# Design review of a minibinder against a Phascolarctobacterium phage tail protein

The target was a phage tail protein from Phascolarctobacterium, possibly a single domain of it.

Target sequence: MIKISAENIKNAQKMLEIAPKEVTNAALAAINRTADTVNAQASTSIRERYTVQAKAVKKNVKKYRAKKSNLTAKIIGTGDRLLITHFEVKRNKKGPVKVRVLKNGSLKSVPGMFFGTTKRGFTGALKRIGKTRYPLDVPHGPSIPSMFGNGDIMRKLTAVADETLNKRFEHEISYRFNKIWREE

Starting binder: MSARRRRIFLFFTISYYNNDDGDGDDNDGFVIKIKAVIREVNDDDVDEVEEEEEKEVEEEAKEILKSR

Folding the sequences together gives this model.
């Protein structure tokens, strides 16, 4: 938990005493801008590390905006393991299907993997489990939450949130203070 | 000094919760929460309010991820 006190922001304490609704509006604007930045940085940070498609990140990471009635914004990441086709997959005319999950990794051959359609209508990457034609497996890579658990991504996102929130709140307070009380 | 001043405090909390104690388990997820707290308290009670918020964040995050 990172804590930011308004007493460290110029004019915020003054406005809190004489124009508390303006401070509430400033906090709301700062929180929601910070949430936008964190959500964008979440996608950027994960895709710098993994070959995952942007749409898979967007589907599994949700942003919830703050309101005047509830000054809380959230970034929530959930979801099961992703189909391997959400990562970089190379289909060759000859030779095995190759896969790259990590951006700094190499394409690796995956024996038994092929593209096809099952009788139930699934079309995508399939893999034979044994030496026989059946049974088939649907290969998967890591989930979005699992990818965020790797390295320092969550720590970086929290640091981005802290820096952005401080700057944005200070800006919102300053803007609103000057708009209401112009110096002469 | 025996007198205590009551003031309106504003502070922000930035917190995260990650239930990544297993690999590939169901209900894996994370929550990042950005919140403003505005309360009328005296100066001595601010730490208690902050501790209460920290507990609420952890409990809320567990509930969110448990329902997935």
């Amino acid at each position: 938990m990172i804590k930011i006190s308004a007493e460290n922001i110029k004019n915020a304490q003054k406005m809190l005493e004489i124009a508390p609704k303006e401070v509430t509006n400033a906090a709301l604007a700062a929180i929601n801008r910070t949430a936008d930045t964190v959500n964008a940085q979440a996608s950027t940070s994960i895709r710098e590390r993994y070959t995952v498609q942007a749409k898979a990140v967007k589907k599994n990471v949700k942003k919830y905006r703050a309101k005047k009635s509830n000054l809380t914004a959230k970034i929530i990441g959930t979801g099961d393991r992703l189909l391997i086709t959400h990562f970089e997959v190379k289909r060759n005319k000859k030779g095995p299907v190759k896969v790259r999950v990590l951006k700094n990794g190499s394409l690796k051959s995956v024996p038994g993997m092929f593209f096809g359609t099952t009788k139930r209508g699934f079309t995508g990457a399939l893999k034979r489990i044994g030496k026989t034609r059946y049974p088939l497996d649907v290969p998967h890579g890591p989930s979005i939450p699992s990818m965020f658990g790797n390295g320092d991504i969550m720590r970086k996102l929290t640091a981005v949130a802290d820096e952005t929130l401080n700057k944005r709140f200070e800006h919102e307070i300053s803007y609103r203070f000057n708009k209401i009380w112009r110096e002469e | 000094m025996s007198a205590r001043r009551r003031r309106i405090f504003l502070f922000f909390t930035i917190s995260y919760y990650n239930n990544d104690d297993g690999d590939g388990d169901d209900n894996d997820g994370f929550v990042i929460k950005i919140k403003a707290v505005i309360r009328e308290v005296n100066d001595d009670d601010v730490d208690e309010v902050e501790e209460e918020e920290e507990k609420e964040v952890e409990e809320e995050a567990k509930e969110i991820l448990k329902s997935r």

The site combined two strand edges, around target Ile2–Ile4 and Thr72–Gly77, with a largely hydrophobic helical surface including Ile31, Phe148, Met154, Leu165 and Phe169. The 68-residue binder met it with two strands and a helix.

All structures and all statements about binding here came from computation, not experiment. Each variant was built on and compared with the best design so far, called the reference.

## F30Y and E54D

Binder Phe30, on the second strand, lay against target Val61, Ile75, Ile76, Gly77, Phe148 and Met154, while helix residue Glu54 touched target Met1. With tyrosine and aspartate in their places, predicted affinity was far lower. No reliable complex emerged. Burying a hydroxyl may have been costly, but the two replacements could not be separated.

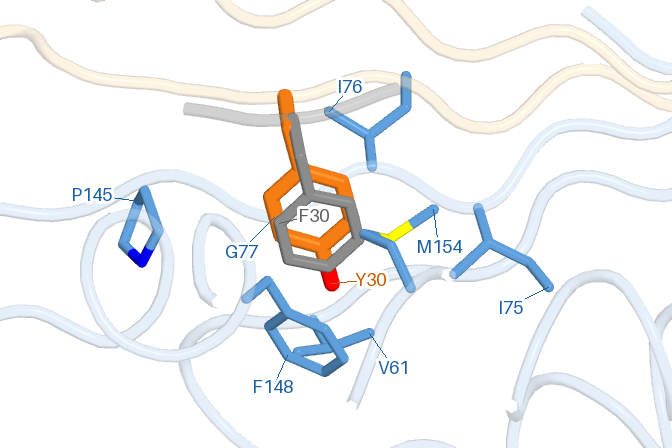
F30Y near target Val61, Phe148 and Met154, with the old side chain gray, the new one orange and target residues blue. Each close-up shows one of several predicted models, with close polar atoms joined by dashes; some don't hold up in repeat predictions, and the text doesn't count them.

## I32V and K33R

On the binder's second strand, Ile32 touched target Met154 and Leu157, and Lys33 touched target Thr72. These conservative replacements left computed binding about the same, and neither was kept. Val32 lost both packing contacts but retained its backbone hydrogen bond to target Ile75, which perhaps mattered more. Arg33 still reached Thr72.

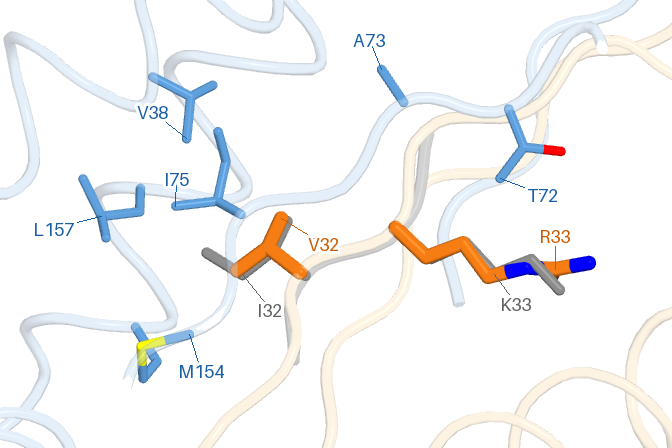
I32V and K33R with target Thr72, Ile75, Met154 and Leu157.

## F30S

Serine replaced the binder ring that lay between target Val61, Phe148 and Met154. The variant was a poorer predicted binder. Ser30 kept the backbone bond to target Gly77 and contact with Phe148, and both it and binder Asn27 gained hydrogen bonds to the backbone of target Pro145. These apparently could not repay the lost hydrophobic packing.

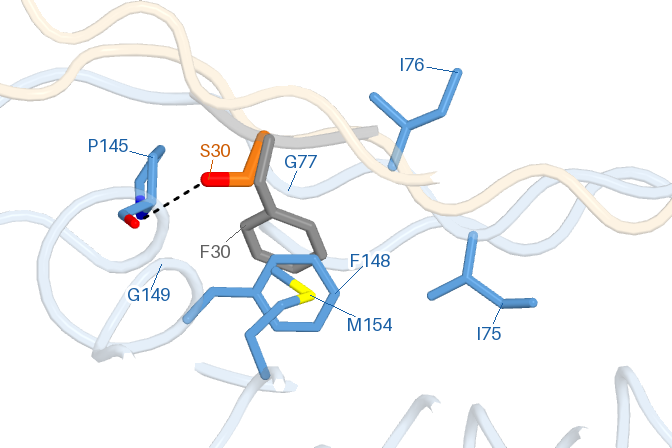
F30S with target Gly77, Pro145 and Phe148.

## F30I and L65I

Isoleucine replaced both binder Phe30, in its hydrophobic pocket, and helix residue Leu65, which grazed target Thr78. Computed binding went down. Ile30 still touched target Gly77, Phe148 and Met154 but not Val61, Ile75 or Ile76, and Ile65 made no lasting contact. The smaller, branched side chain probably underfilled the pocket, though L65I may have contributed.

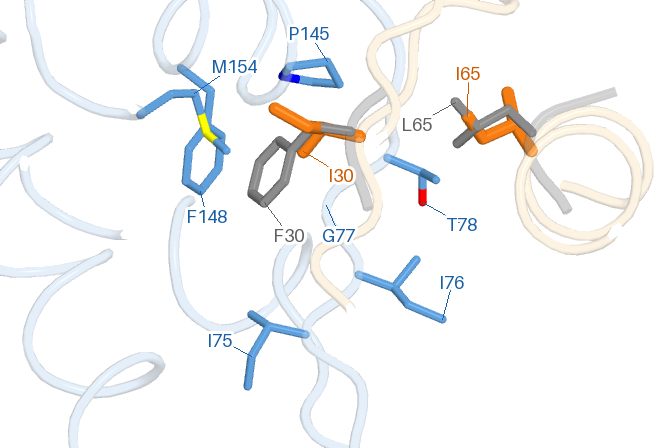
F30I and L65I with target Gly77, Thr78, Phe148 and Met154.

## N18E and E60F

Binder loop residue Asn18 brushed target Gly149, and helix residue Glu60 formed a salt bridge with target Lys74. This variant was expected to be a much weaker binder. It could not be placed with confidence, leaving no contacts to interpret. Phenylalanine cannot form that salt bridge, but the added loop charge was also a possible cause.

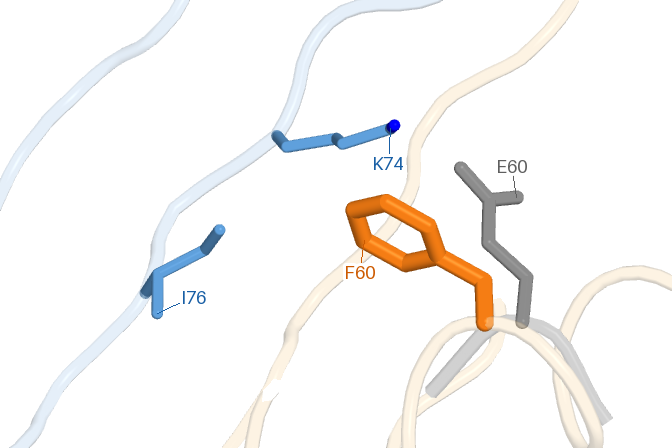
E60F with target Lys74 and Ile76.

## F30Y and E53Q

Tyrosine again replaced binder Phe30 beside target Phe148, now paired with a replacement at Glu53, a helix residue without a regular target partner. Predicted affinity was far lower, again with no dependable complex. Two such results sharing F30Y suggested that the pocket tolerated the extra hydroxyl badly, although tyrosine was never tested alone.

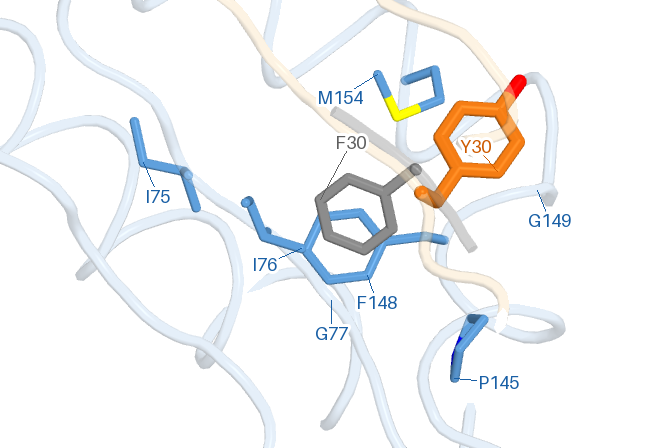
F30Y with target Ile75, Pro145, Phe148 and Met154.

## V31A and E54V

Binder Val31, on the second strand, rested on target Ile76, and Glu54 on target Met1. The pair of replacements gave a poorer predicted binder. Val54 still touched Met1, but Ala31 only skimmed the target, and the salt bridge from binder Glu60 to target Lys74 disappeared. Such losses may have outweighed new packing by binder Ile38.

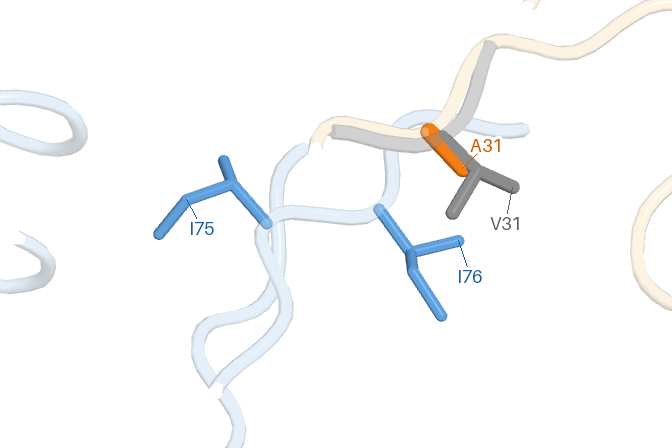
V31A with target Ile75 and Ile76.

## L65F

Near the end of the binder helix, Leu65 made only glancing contact with target Thr78. Phenylalanine left predicted affinity essentially unchanged, so the starting design remained the reference. The ring did settle against Thr78, but this peripheral contact seemed to add little.

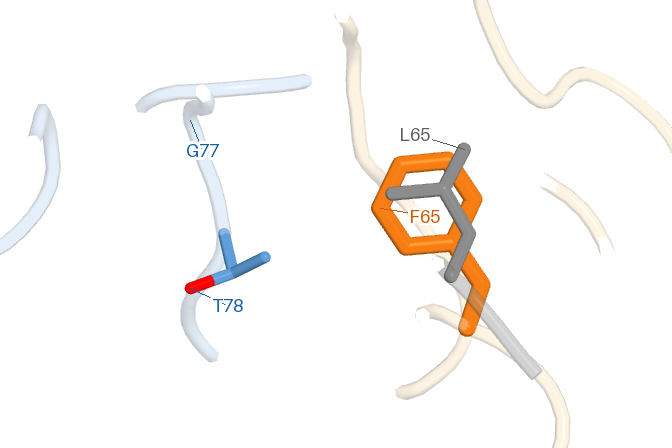
L65F with target Gly77 and Thr78.

## Y16P

Binder Tyr16, late in the first strand, touched target Met154. With proline there, computed binding went up, and the variant became the reference. Pro16 kept that contact, while binder Arg6 gained hydrogen bonds to target Gln13 and Leu16. Binder Leu10 and Phe12 lost their backbone bonds to target Ala6 and Ile4, and binder Ile8 now paired with Ala6. Proline restricts the backbone and lacks an amide hydrogen, so it may have favored a shifted strand register that fitted better.

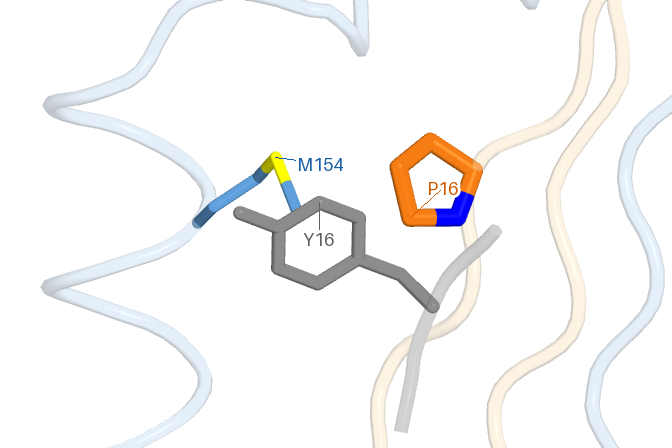
Y16P beside target Met154, with the old binder laid onto the new pose.

## I8L and D28E

Besides pairing with target Ala6, binder Ile8 touched target Leu16, Val23 and Phe169; binder loop residue Asp28 lay loosely near target Thr78. Computed binding was about level, and neither replacement was retained. Leu8 kept only Phe169, Glu28 stayed marginal, and binder Ile14 gained target Phe148. The contacts did not clearly explain why the losses cost so little.

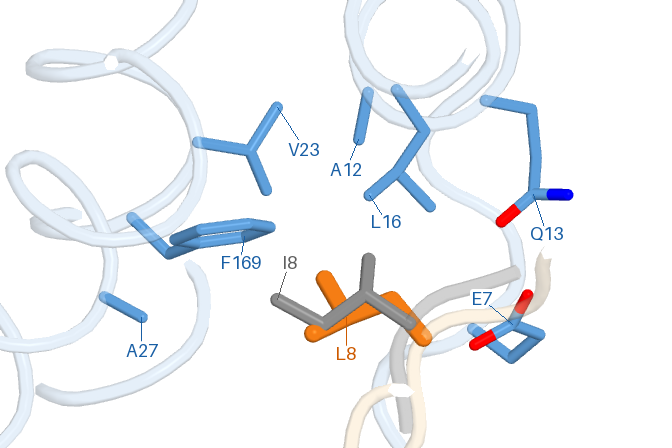
I8L with target Leu16, Val23 and Phe169.

## F9L and E53D

Binder Phe9, on the first strand, grazed target Ile4, and Glu53 now touched target Met1. The variant was a far poorer predicted binder. Leu9 met target Ser5, while the shorter Asp53 lost Met1. These modest changes did not account for so large a drop.

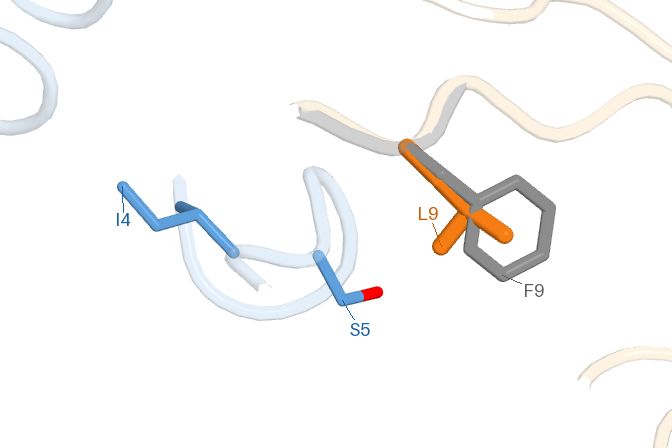
F9L with target Ile4 and Ser5.

## K35L

Binder Lys35, on the second strand, lay against target Thr72. Predicted affinity was lower with leucine. Leu35 still touched Thr72, but binder Lys33 no longer did, and the helix contacts rearranged. Lysine may have suited this polar neighbor better, though the contacts gave no clear cause.

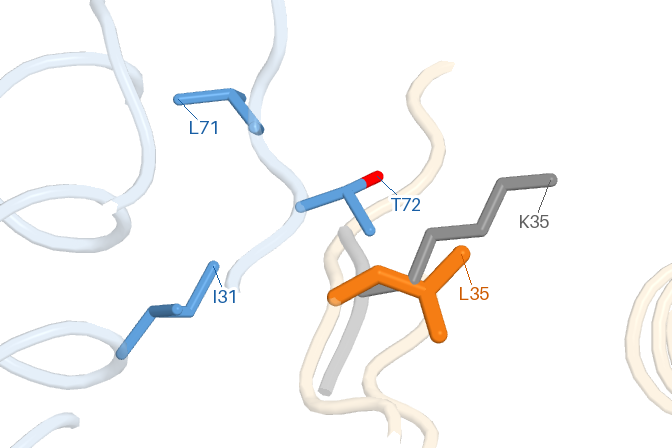
K35L with target Ile31, Leu71 and Thr72.

## R6W and I14W

On the binder's first strand, Arg6 hydrogen-bonded to target Gln13 and Leu16, and Ile14 touched target Met154. Two tryptophans made no appreciable difference to computed binding and were not kept. Trp6 lay against Leu16 without the hydrogen bonds, and Trp14 stayed on Met154. Added nonpolar surface may have offset the lost bonds.

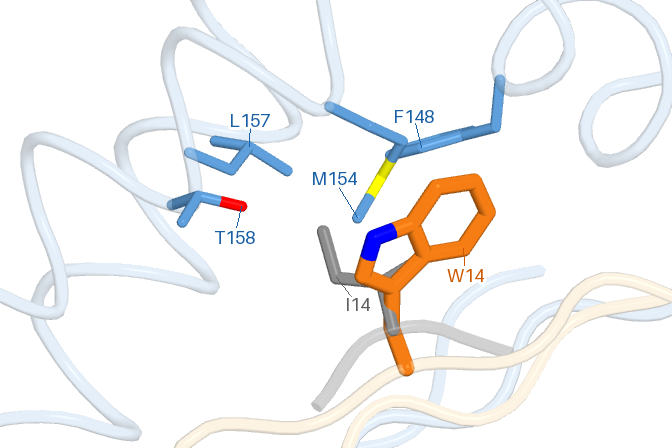
I14W with target Phe148, Met154, Leu157 and Thr158.

## F11W and E53Q

Binder Phe11, on the first strand, touched target Met1 and Lys3, and binder Glu53 also touched Met1. The variant was expected to be a weaker binder. Trp11 kept only Lys3, and Gln53 had no lasting partner. Poorer packing around Met1 was a plausible reason, although binder Val57 gained contact with it.

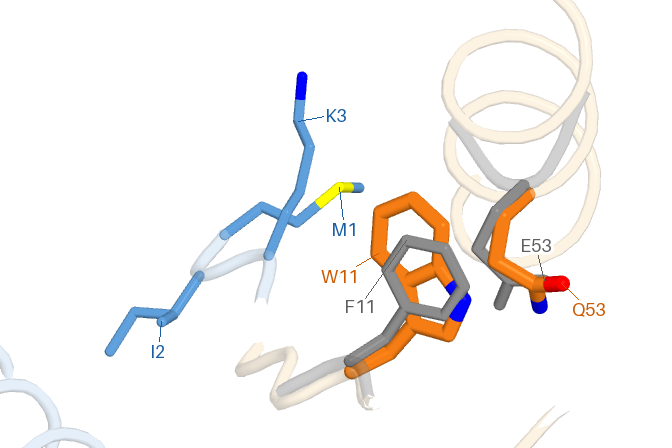
F11W and E53Q with target Met1, Ile2 and Lys3.

## K33I and E51K

Binder Lys33 touched target Thr72, whereas helix residue Glu51 had no consistent contact. Predicted affinity was higher, and both replacements joined Y16P in the reference. Ile33 only brushed target Thr72–Lys74 and Lys51 remained uninvolved, yet the binder helix gained contacts with target Met1, Lys3 and Lys74. The benefit was possibly indirect, through isoleucine's preference for strands or a better charge balance on the acidic helix.

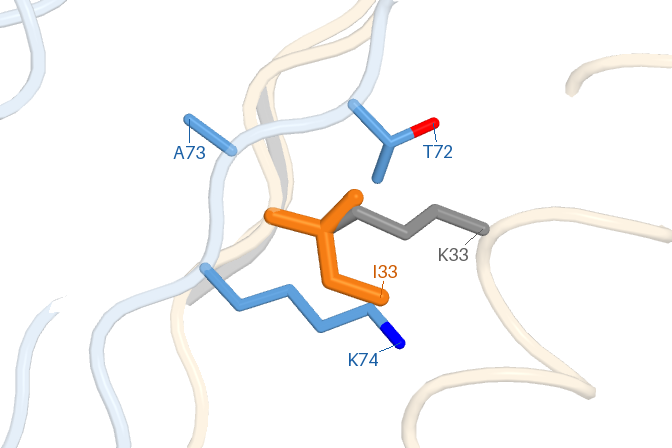
K33I with target Thr72, Ala73 and Lys74.

## L10M and E53L

Binder Leu10, on the first strand, touched target Ala6 and Phe169, while Glu53 no longer had a target partner. This variant was a better predicted binder and became the reference. Met10 reached target Ile4, Ile31, Leu165 and Phe169, suggesting that its long, flexible chain fitted the hydrophobic surface better. Leu53 made no regular contact but may have helped by stabilizing the helix.

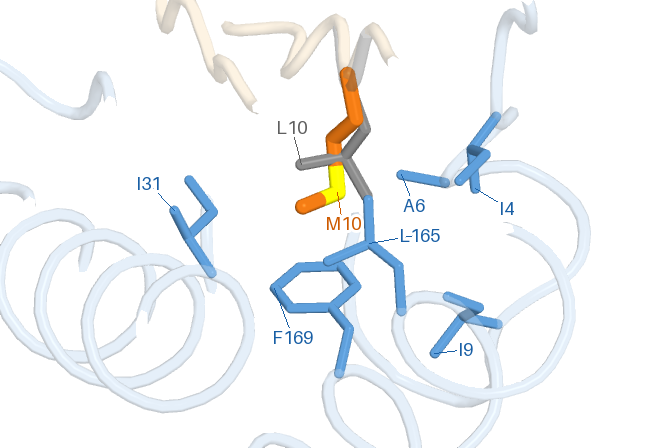
L10M with target Ile4, Ile31, Leu165 and Phe169.

## F30Q and E54H

Binder Phe30 now touched target Val61, Ile76, Gly77, Pro145 and Phe148, and Glu54 touched target Met1 and formed a salt bridge with Lys3. Computed binding went down, and the reference stood. Gln30 retained only the Gly77 backbone bond and Phe148, while His54 kept Met1 but lost the salt bridge. Either loss could have been responsible.

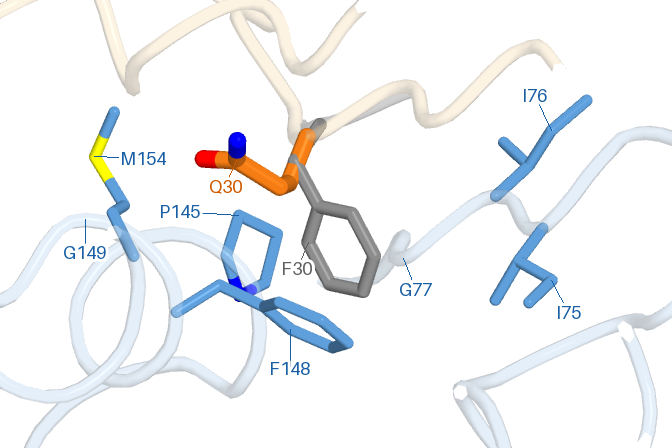
F30Q with target Ile76, Gly77, Pro145 and Phe148.

## The final design: L10M, Y16P, K33I, E51K and E53L

The best design carried these five replacements. Its predicted affinity was far higher than that of the start, and its interface was modelled with confidence.

Final binder: MSARRRRIFMFFTISPYNNDDGDGDDNDGFVIIIKAVIREVNDDDVDEVEKELEKEVEEEAKEILKSR

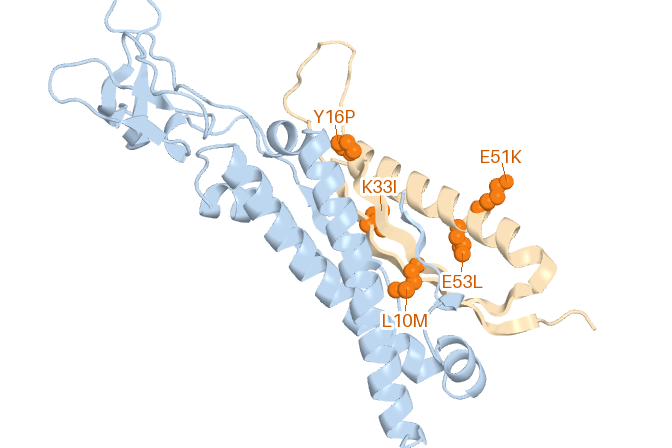
The final complex, with the target pale blue, the binder pale orange and side chains that differ from the start as orange spheres.

## What the predictions favored

The predictions favored a binder that paired its backbone with both target edges. Binder Phe12 bonded to target Ile2, and binder Phe30, Ile32, Ile34 and Ala36 bonded to target Gly77, Ile75, Ala73 and Leu71, respectively. Hydrophobic side chains at binder positions 8, 10, 12, 14 and 34 covered the target helices, with methionine apparently well suited to position 10. Proline at 16 was the only gain isolated by a single replacement; Ile33, Lys51, Met10 and Leu53 arrived in pairs.

Phenylalanine was the preferred residue at binder position 30, since every variant with serine, isoleucine, glutamine or especially tyrosine there had lower predicted affinity. The predictions also favored keeping binder Lys35 and, on evidence from paired replacements only, Phe9, Phe11, Val31 and the glutamates at 54 and 60 that formed salt bridges with target Lys3 and Lys74. Extra aromatic bulk at binder positions 6, 14 and 65 brought no computed gain. The changes to avoid were those that shrank the side chain at position 30, made it polar, or removed those helix charges.